User: How does this nanobody sit on its target, an HPr-rel-A system PqqD family protein from Sphingomonadaceae?

Target: MTTPTYSTDFPQSCRTHPIDGMTLVFHRPSGTTHFLDSPVPEMLALLADRPMDAARLTAALCARLALREDEEARAVVEARLAELVGVGLVQAR

Starting nanobody: QLQLVESGGGLVQAGGSMRLSCAASRNIRYDNVGWHRQAPGKQRELVAKILFNRTDYADSVKGRFTISRDNTKNTVYLQMNSLKVEDTAVYYCAATPAHPLIYYWGQGTQVTVSS

Predicted complex (target, then binder):
Amino acid sequence: MTTPTYSTDFPQSCRTHPIDGMTLVFHRPSGTTHFLDSPVPEMLALLADRPMDAARLTAALCARLALREDEEARAVVEARLAELVGVGLVQAR
Amino acid sequence: QLQLVESGGGLVQAGGSMRLSCAASRNIRYDNVGWHRQAPGKQRELVAKILFNRTDYADSVKGRFTISRDNTKNTVYLQMNSLKVEDTAVYYCAATPAHPLIYYWGQGTQVTVSS
Repeated sequence: MTTPTYSTDFPQSCRTHPIDGMTLVFHRPSGTTHFLDSPVPEMLALLADRPMDAARLTAALCARLALREDEEARAVVEARLAELVGVGLVQAR
Repeated sequence: QLQLVESGGGLVQAGGSMRLSCAASRNIRYDNVGWHRQAPGKQRELVAKILFNRTDYADSVKGRFTISRDNTKNTVYLQMNSLKVEDTAVYYCAATPAHPLIYYWGQGTQVTVSS
């Protein structure tokens, strides 16, 4: 099995606006609008700094949010990555 | 799709307690789930949200409200204590699942706090 490396061109590809504890994101290439909530904006910021696999992203995210790094955290990160790849905000290589 | 159904609202006297429930139509273990409220004439505001063990609260409810999740019942709760008249609002459950990046909203449940 191979572990994908994930990357993003967020925020360059988007216009963003904070609203009621969420982030409204207009994704220019697709013309779609998304409502993002934690941990997605934090994940995108981390991936914008450098590409990484899910394990490294989970560790970085948990450190940033002061969360315990466990199997649930990893599962949430992986589920969110799959959705972000599906909508084109994140690339898997 | 995700359906959310709120329950537990009603009339309560100031100083009282009430627990709201948000039952989901599927597993919401990976979802960011929160409670929002809208008082008459006001904009909808976030009250509390939960993701994993992390909880966040609006300043106006800290110390009085507690959000919790029971993954075995696909249900999120809002325990509201020391209720004030200004807590009167329609309370909405909202969840943002992994896909799509959209909020799903319940129908709302009315909470009325009388003095």

Advisor: Every structure and outcome here is computed, with nothing measured. Numbering runs sequentially along each chain and follows no antibody scheme.

In CDR1, R29 forms a salt bridge with target E72, and Y30 lies against the same helix. In CDR2, F52 sits among target L67, E72, A73 and V76. In CDR3, A98 meets target A79, H99 hydrogen-bonds to target E83, and L101 covers target H34 and L36. Binder N32, K49 and Y103 converge on target D37, while framework H36 and L46 hydrogen-bond to target D20.

User: Taking that as the incumbent, the design to beat, what does T96->E/P100->H do?

Advisor: T96 only grazes target D37 and R80, and P100 grazes target E83. The pair is predicted to be deleterious, with no reliable pose. Glutamate may be repelled by target D37.

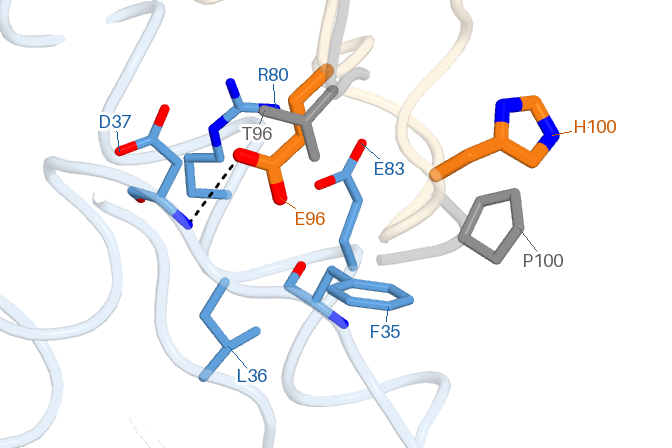
T96->E/P100->H near target D37, R80 and E83, with old side chains gray, new ones orange and target residues blue. In every panel, a dashed line is a polar contact in that particular model; some don't hold up in repeat predictions, and the text doesn't count them.

User: And F52->N/T96->D?

Advisor: F52 rests on target L67, E72, A73 and V76, while T96 makes little contact. This design comes out behind, and its placement is uncertain. A small polar asparagine probably covers that largely nonpolar patch poorly, though the added acid could also matter.

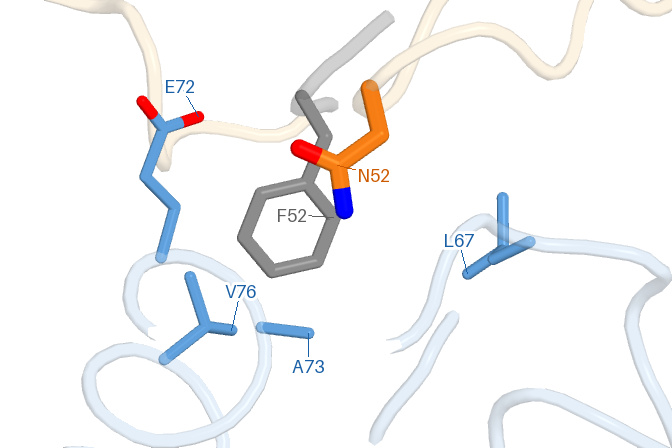
F52->N with target L67, E72, A73 and V76.

User: What about K49->R/A98->Q?

Advisor: K49 pairs with target D37 and hydrogen-bonds to the target's G21 backbone; A98 touches target A79. The mutations are predicted to be deleterious. No dependable pose emerges, but both side chains grow, so crowding is plausible.

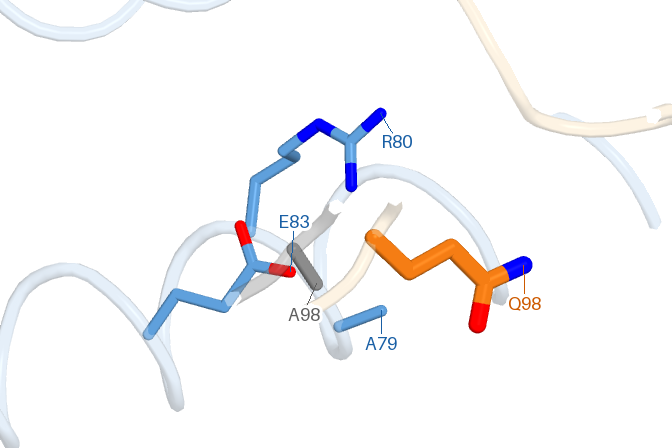
A98->Q with target A79, R80 and E83.

User: How does Y30->R/R54->Y fare?

Advisor: Y30 lies on target A75 and V76, its backbone bonded to target R80. R54 hydrogen-bonds to the target's L65 backbone. The design comes out far ahead in the prediction and becomes the incumbent. R30 preserves the tyrosine's contacts, Y54 settles against target L65 and L67, and R29 now also packs against target E72. A ring on leucines and a positive charge near an acid could both help.

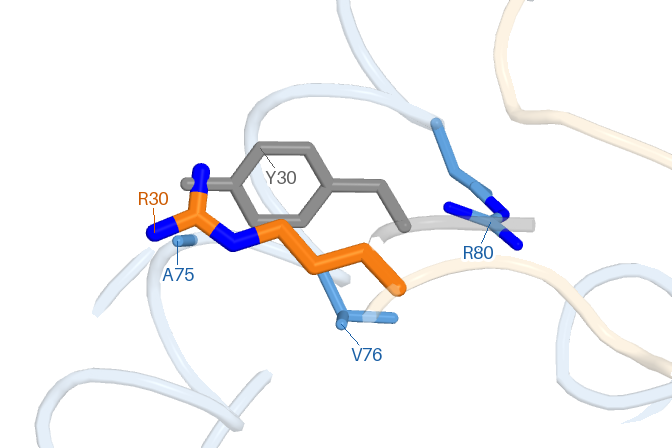
Y30->R with target A75, V76 and R80.

User: What happens with R29->E/P97->D?

Advisor: R29 holds its salt bridge to target E72, and P97 brushes target R80. The pair is predicted to be strongly deleterious, leaving no trustworthy pose. Reversing the charge probably turns attraction into repulsion, and losing proline may loosen CDR3.

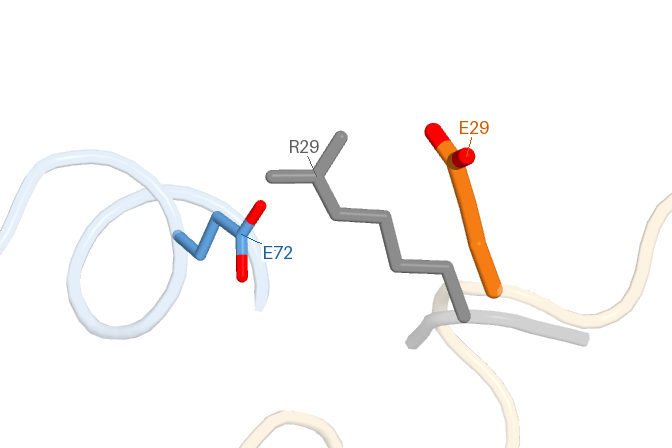
R29->E with target E72.

User: And F52->Y/N53->S?

Advisor: F52 occupies the patch around target L67 and A73, while N53 hardly reaches target L67 and R68. This is predicted to be strongly beneficial, and both mutations carry forward. Y52 hydrogen-bonds to target D70 and lies against D70, E72 and A73. Elsewhere, binder R44 meets target D20, K49 bonds to target S38, and L101 pairs backbones with target F35. The new hydroxyl may anchor the loop, though serine's share cannot be separated.

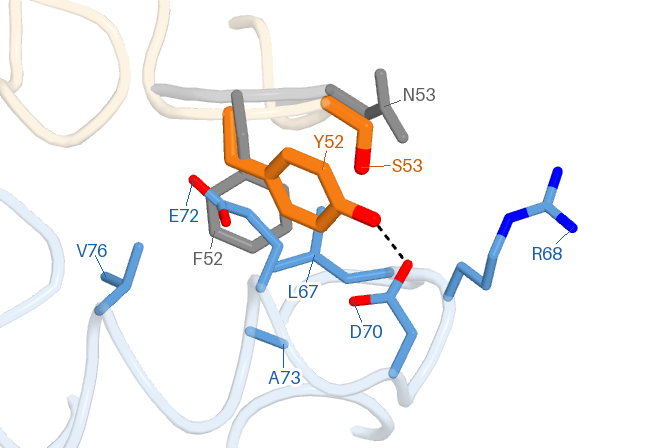
F52->Y/N53->S with target L67, R68, D70, E72 and A73.

User: What does P100->Y/Y103->R do?

Advisor: P100 skims target E83. Y103 covers target M22, F35 and D37, hydrogen-bonding to D37. The design comes out far behind. Y100 reaches target H34, L36 and V87, and R103 forms salt bridges with target D20 and D37. However, binder H99 loses its hydrogen bond to target E83, L101 its backbone pairing, and R44 its contact with target D20. The new contacts seem to displace more useful ones.

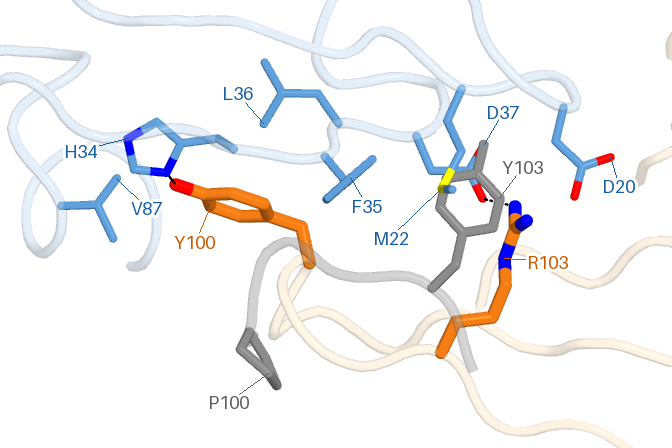
P100->Y/Y103->R with target D20, M22, H34, L36, D37 and V87.

User: How about Y54->G/A98->F?

Advisor: Y54 lies on target L65 and L67, and A98 on target A79 and R80. The change is predicted to be strongly deleterious, with no settled pose. Glycine removes the ring from the leucines, while phenylalanine may be too large to fit against the helix.

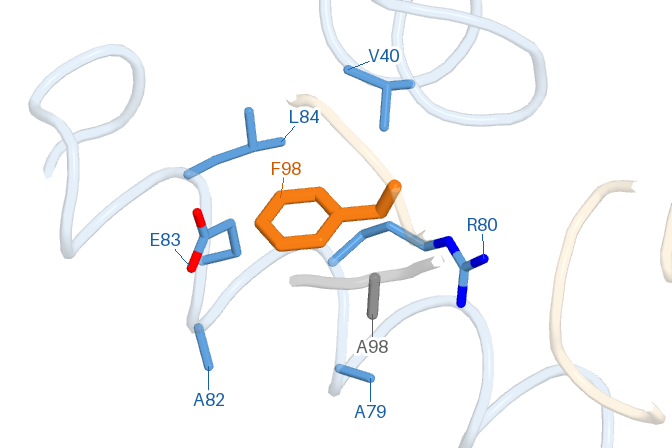
A98->F laid onto the earlier design's pose, with target A79, R80 and E83.

User: And D31->Y/A98->W?

Advisor: D31 has only a glancing contact with target R80, and A98 sits against target A79 and R80. This design falls far behind in the prediction and cannot be placed reliably. Bulk at binder position 98 is again a suspect, although losing the aspartate could contribute.

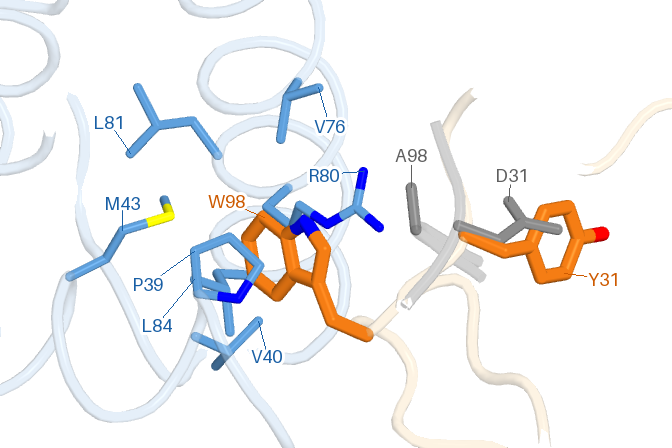
D31->Y/A98->W overlaid on the earlier design's pose, with target P39, V40, V76, R80 and L84.

User: What about R30->E/L51->N?

Advisor: In the incumbent, R30 forms a salt bridge with target E72 besides contacting A75, V76 and R80. L51 rests on target P39. The pair is predicted to be strongly deleterious, and the pose is unresolved. Likely costs are an acid facing target E72 and poorer nonpolar cover for the proline.

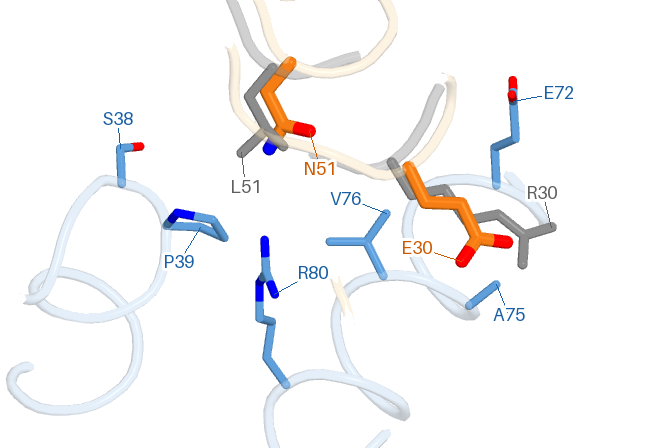
R30->E/L51->N with target P39, E72, A75 and V76.

User: How does R30->N/N32->F compare?

Advisor: R30 has those same helix contacts, while N32 touches target D37 and hydrogen-bonds to the target's S38 backbone. It comes out far behind, without a credible pose. Asparagine lacks arginine's reach and charge, and a phenyl ring cannot replace that hydrogen bond, so either mutation could be responsible.

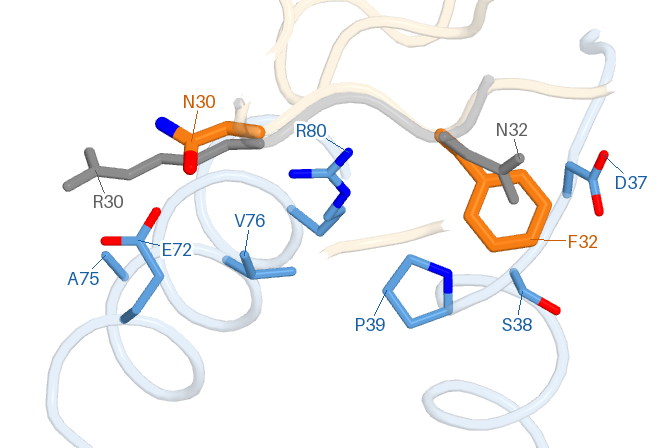
R30->N/N32->F laid onto the earlier design's pose, with target D37, S38, E72 and V76.

User: And Y54->H/L101->N?

Advisor: Y54 covers target L65 and L67. L101 contacts target H34, L36 and E83 and pairs backbones with F35. The mutations are predicted to be strongly deleterious. The new contacts are uncertain, but both replacements are more polar, which probably suits the target's leucines poorly.

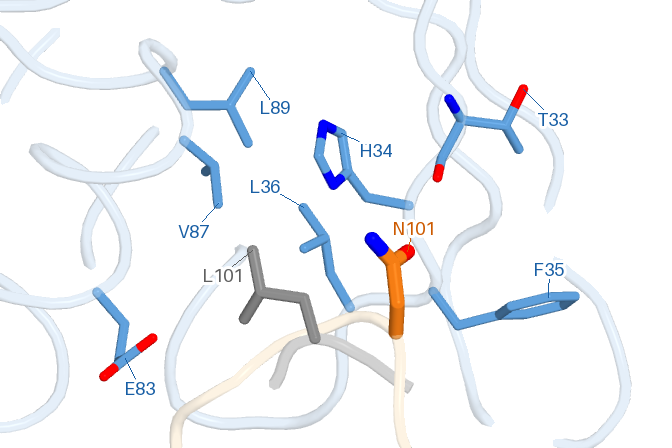
L101->N with target H34, F35, L36 and E83.

User: What does A98->N/Y103->N do?

Advisor: A98 adjoins target A79 and R80, and Y103 spans target M22, F35 and D37. The design comes out far behind, with no clear placement. Asparagine may fit badly against the helix, or the loss of the tyrosine may be costly.

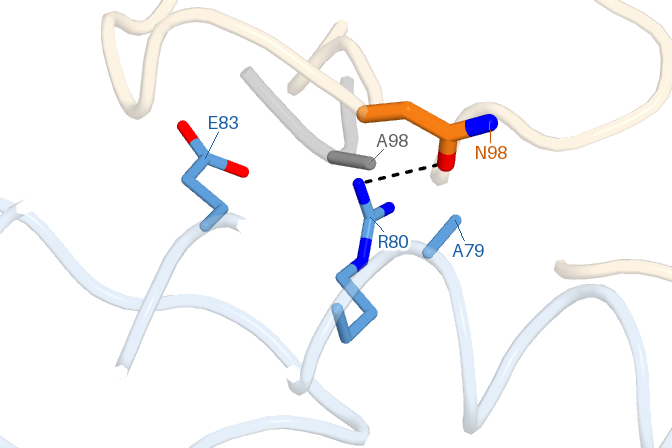
A98->N with target A79, R80 and E83.

User: What about Y52->H/Y103->N?

Advisor: Y52 bonds to target D70 and touches E72 and A73; Y103 again spans target M22, F35 and D37. This pair is predicted to be beneficial and gives the new incumbent. H52 keeps the bond to target D70, adds one to the R68 backbone, and contacts L67 and A73. N103 still touches target M22 and F35. Binder S53 now also bonds to the target's R68 backbone, and N32 to target D37.

A better seated CDR2 may explain the gain. Since Y103->N is tolerated here, A98->N looks the likelier problem in the previous design.

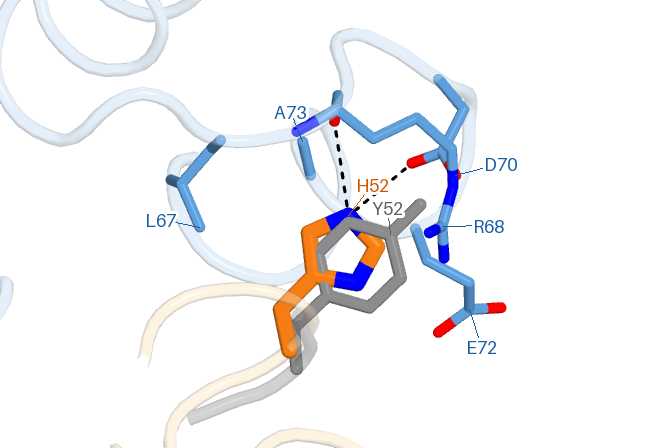
Y52->H with target L67, R68, D70, E72 and A73.

User: And H52->L/N103->R?

Advisor: H52 hydrogen-bonds to target D70 and the R68 backbone, and N103 rests on target M22 and F35. The change is predicted to be about neutral, so the incumbent stays. L52 fits against target L67, E72, A73 and V76, and R103 forms salt bridges with target D20 and D37. Meanwhile, binder N32 and K49 lose their bonds to target D37, and S53 its bond to target R68. Gains and losses appear to cancel.

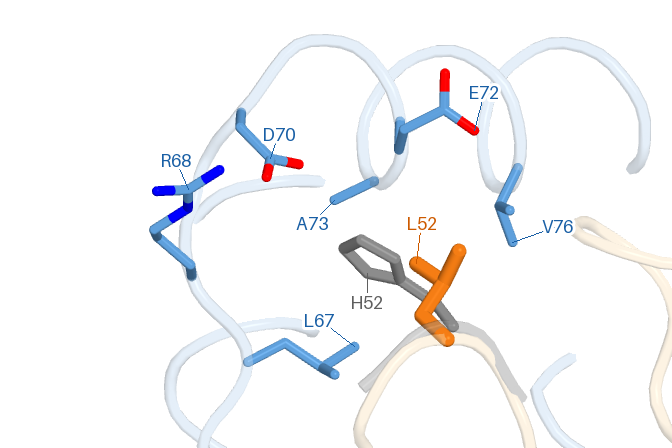
H52->L with target L67, R68, D70, A73 and V76.

User: How does R30->S/S53->R fare?

Advisor: R30 pairs with target E72 and lies along A75 and V76, while S53 bonds to the target's R68 backbone. The design comes out far behind in the prediction. S30 retains only the backbone bond to target R80. R53 gains a salt bridge with target D70 but sits near the like charge of R68. Binder H52 trades its contacts with target L67 and R68 for a bond to E72. Lost helix coverage and a disturbed CDR2 could both contribute.

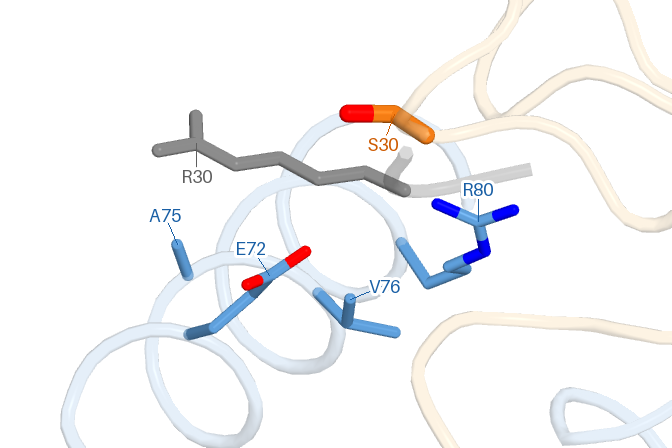
R30->S with target E72, A75, V76 and R80.

User: Which design is best overall?

Advisor: The incumbent, carrying Y30->R/F52->H/N53->S/R54->Y/Y103->N, comes out far ahead of the start, with a confidently predicted interface.

Its sequence: QLQLVESGGGLVQAGGSMRLSCAASRNIRRDNVGWHRQAPGKQRELVAKILHSYTDYADSVKGRFTISRDNTKNTVYLQMNSLKVEDTAVYYCAATPAHPLINYWGQGTQVTVSS

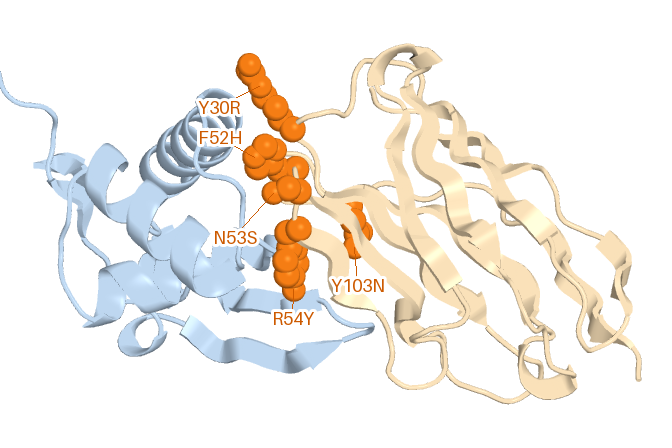
The whole final complex, with the target pale blue, the binder pale orange and side chains that differ from the start as orange spheres.

User: What does this target want from a binder?

Advisor: The mutations come in pairs, so preferences at single positions are inferences. The predictions favor long, positive side chains at binder positions 29 and 30, facing target E72, with R30 also covering target A75 and V76.

In CDR2, they favor leucine at 51 on target P39, a small serine at 53 beside target R68, and tyrosine at 54 on target L65 and L67. Position 52 does well with a ring that hydrogen-bonds to target D70, although leucine is comparable when paired with R103.

In CDR3, they favor a small alanine at 98 against the helix, H99 bonded to target E83, and nonpolar L101 on target H34 and L36, its backbone paired with F35. Position 103 need not be aromatic. The best design also keeps binder N32 and K49 on target D37, and framework H36, R44 and L46 around target D20.

The predictions disfavor designs with acids at binder positions 29, 30 or 96, short side chains at 30, larger ones at 98, or less nonpolar cover at 54 and 101. Extra salt bridges bring no predicted advantage where existing hydrogen bonds and packing are lost alongside them.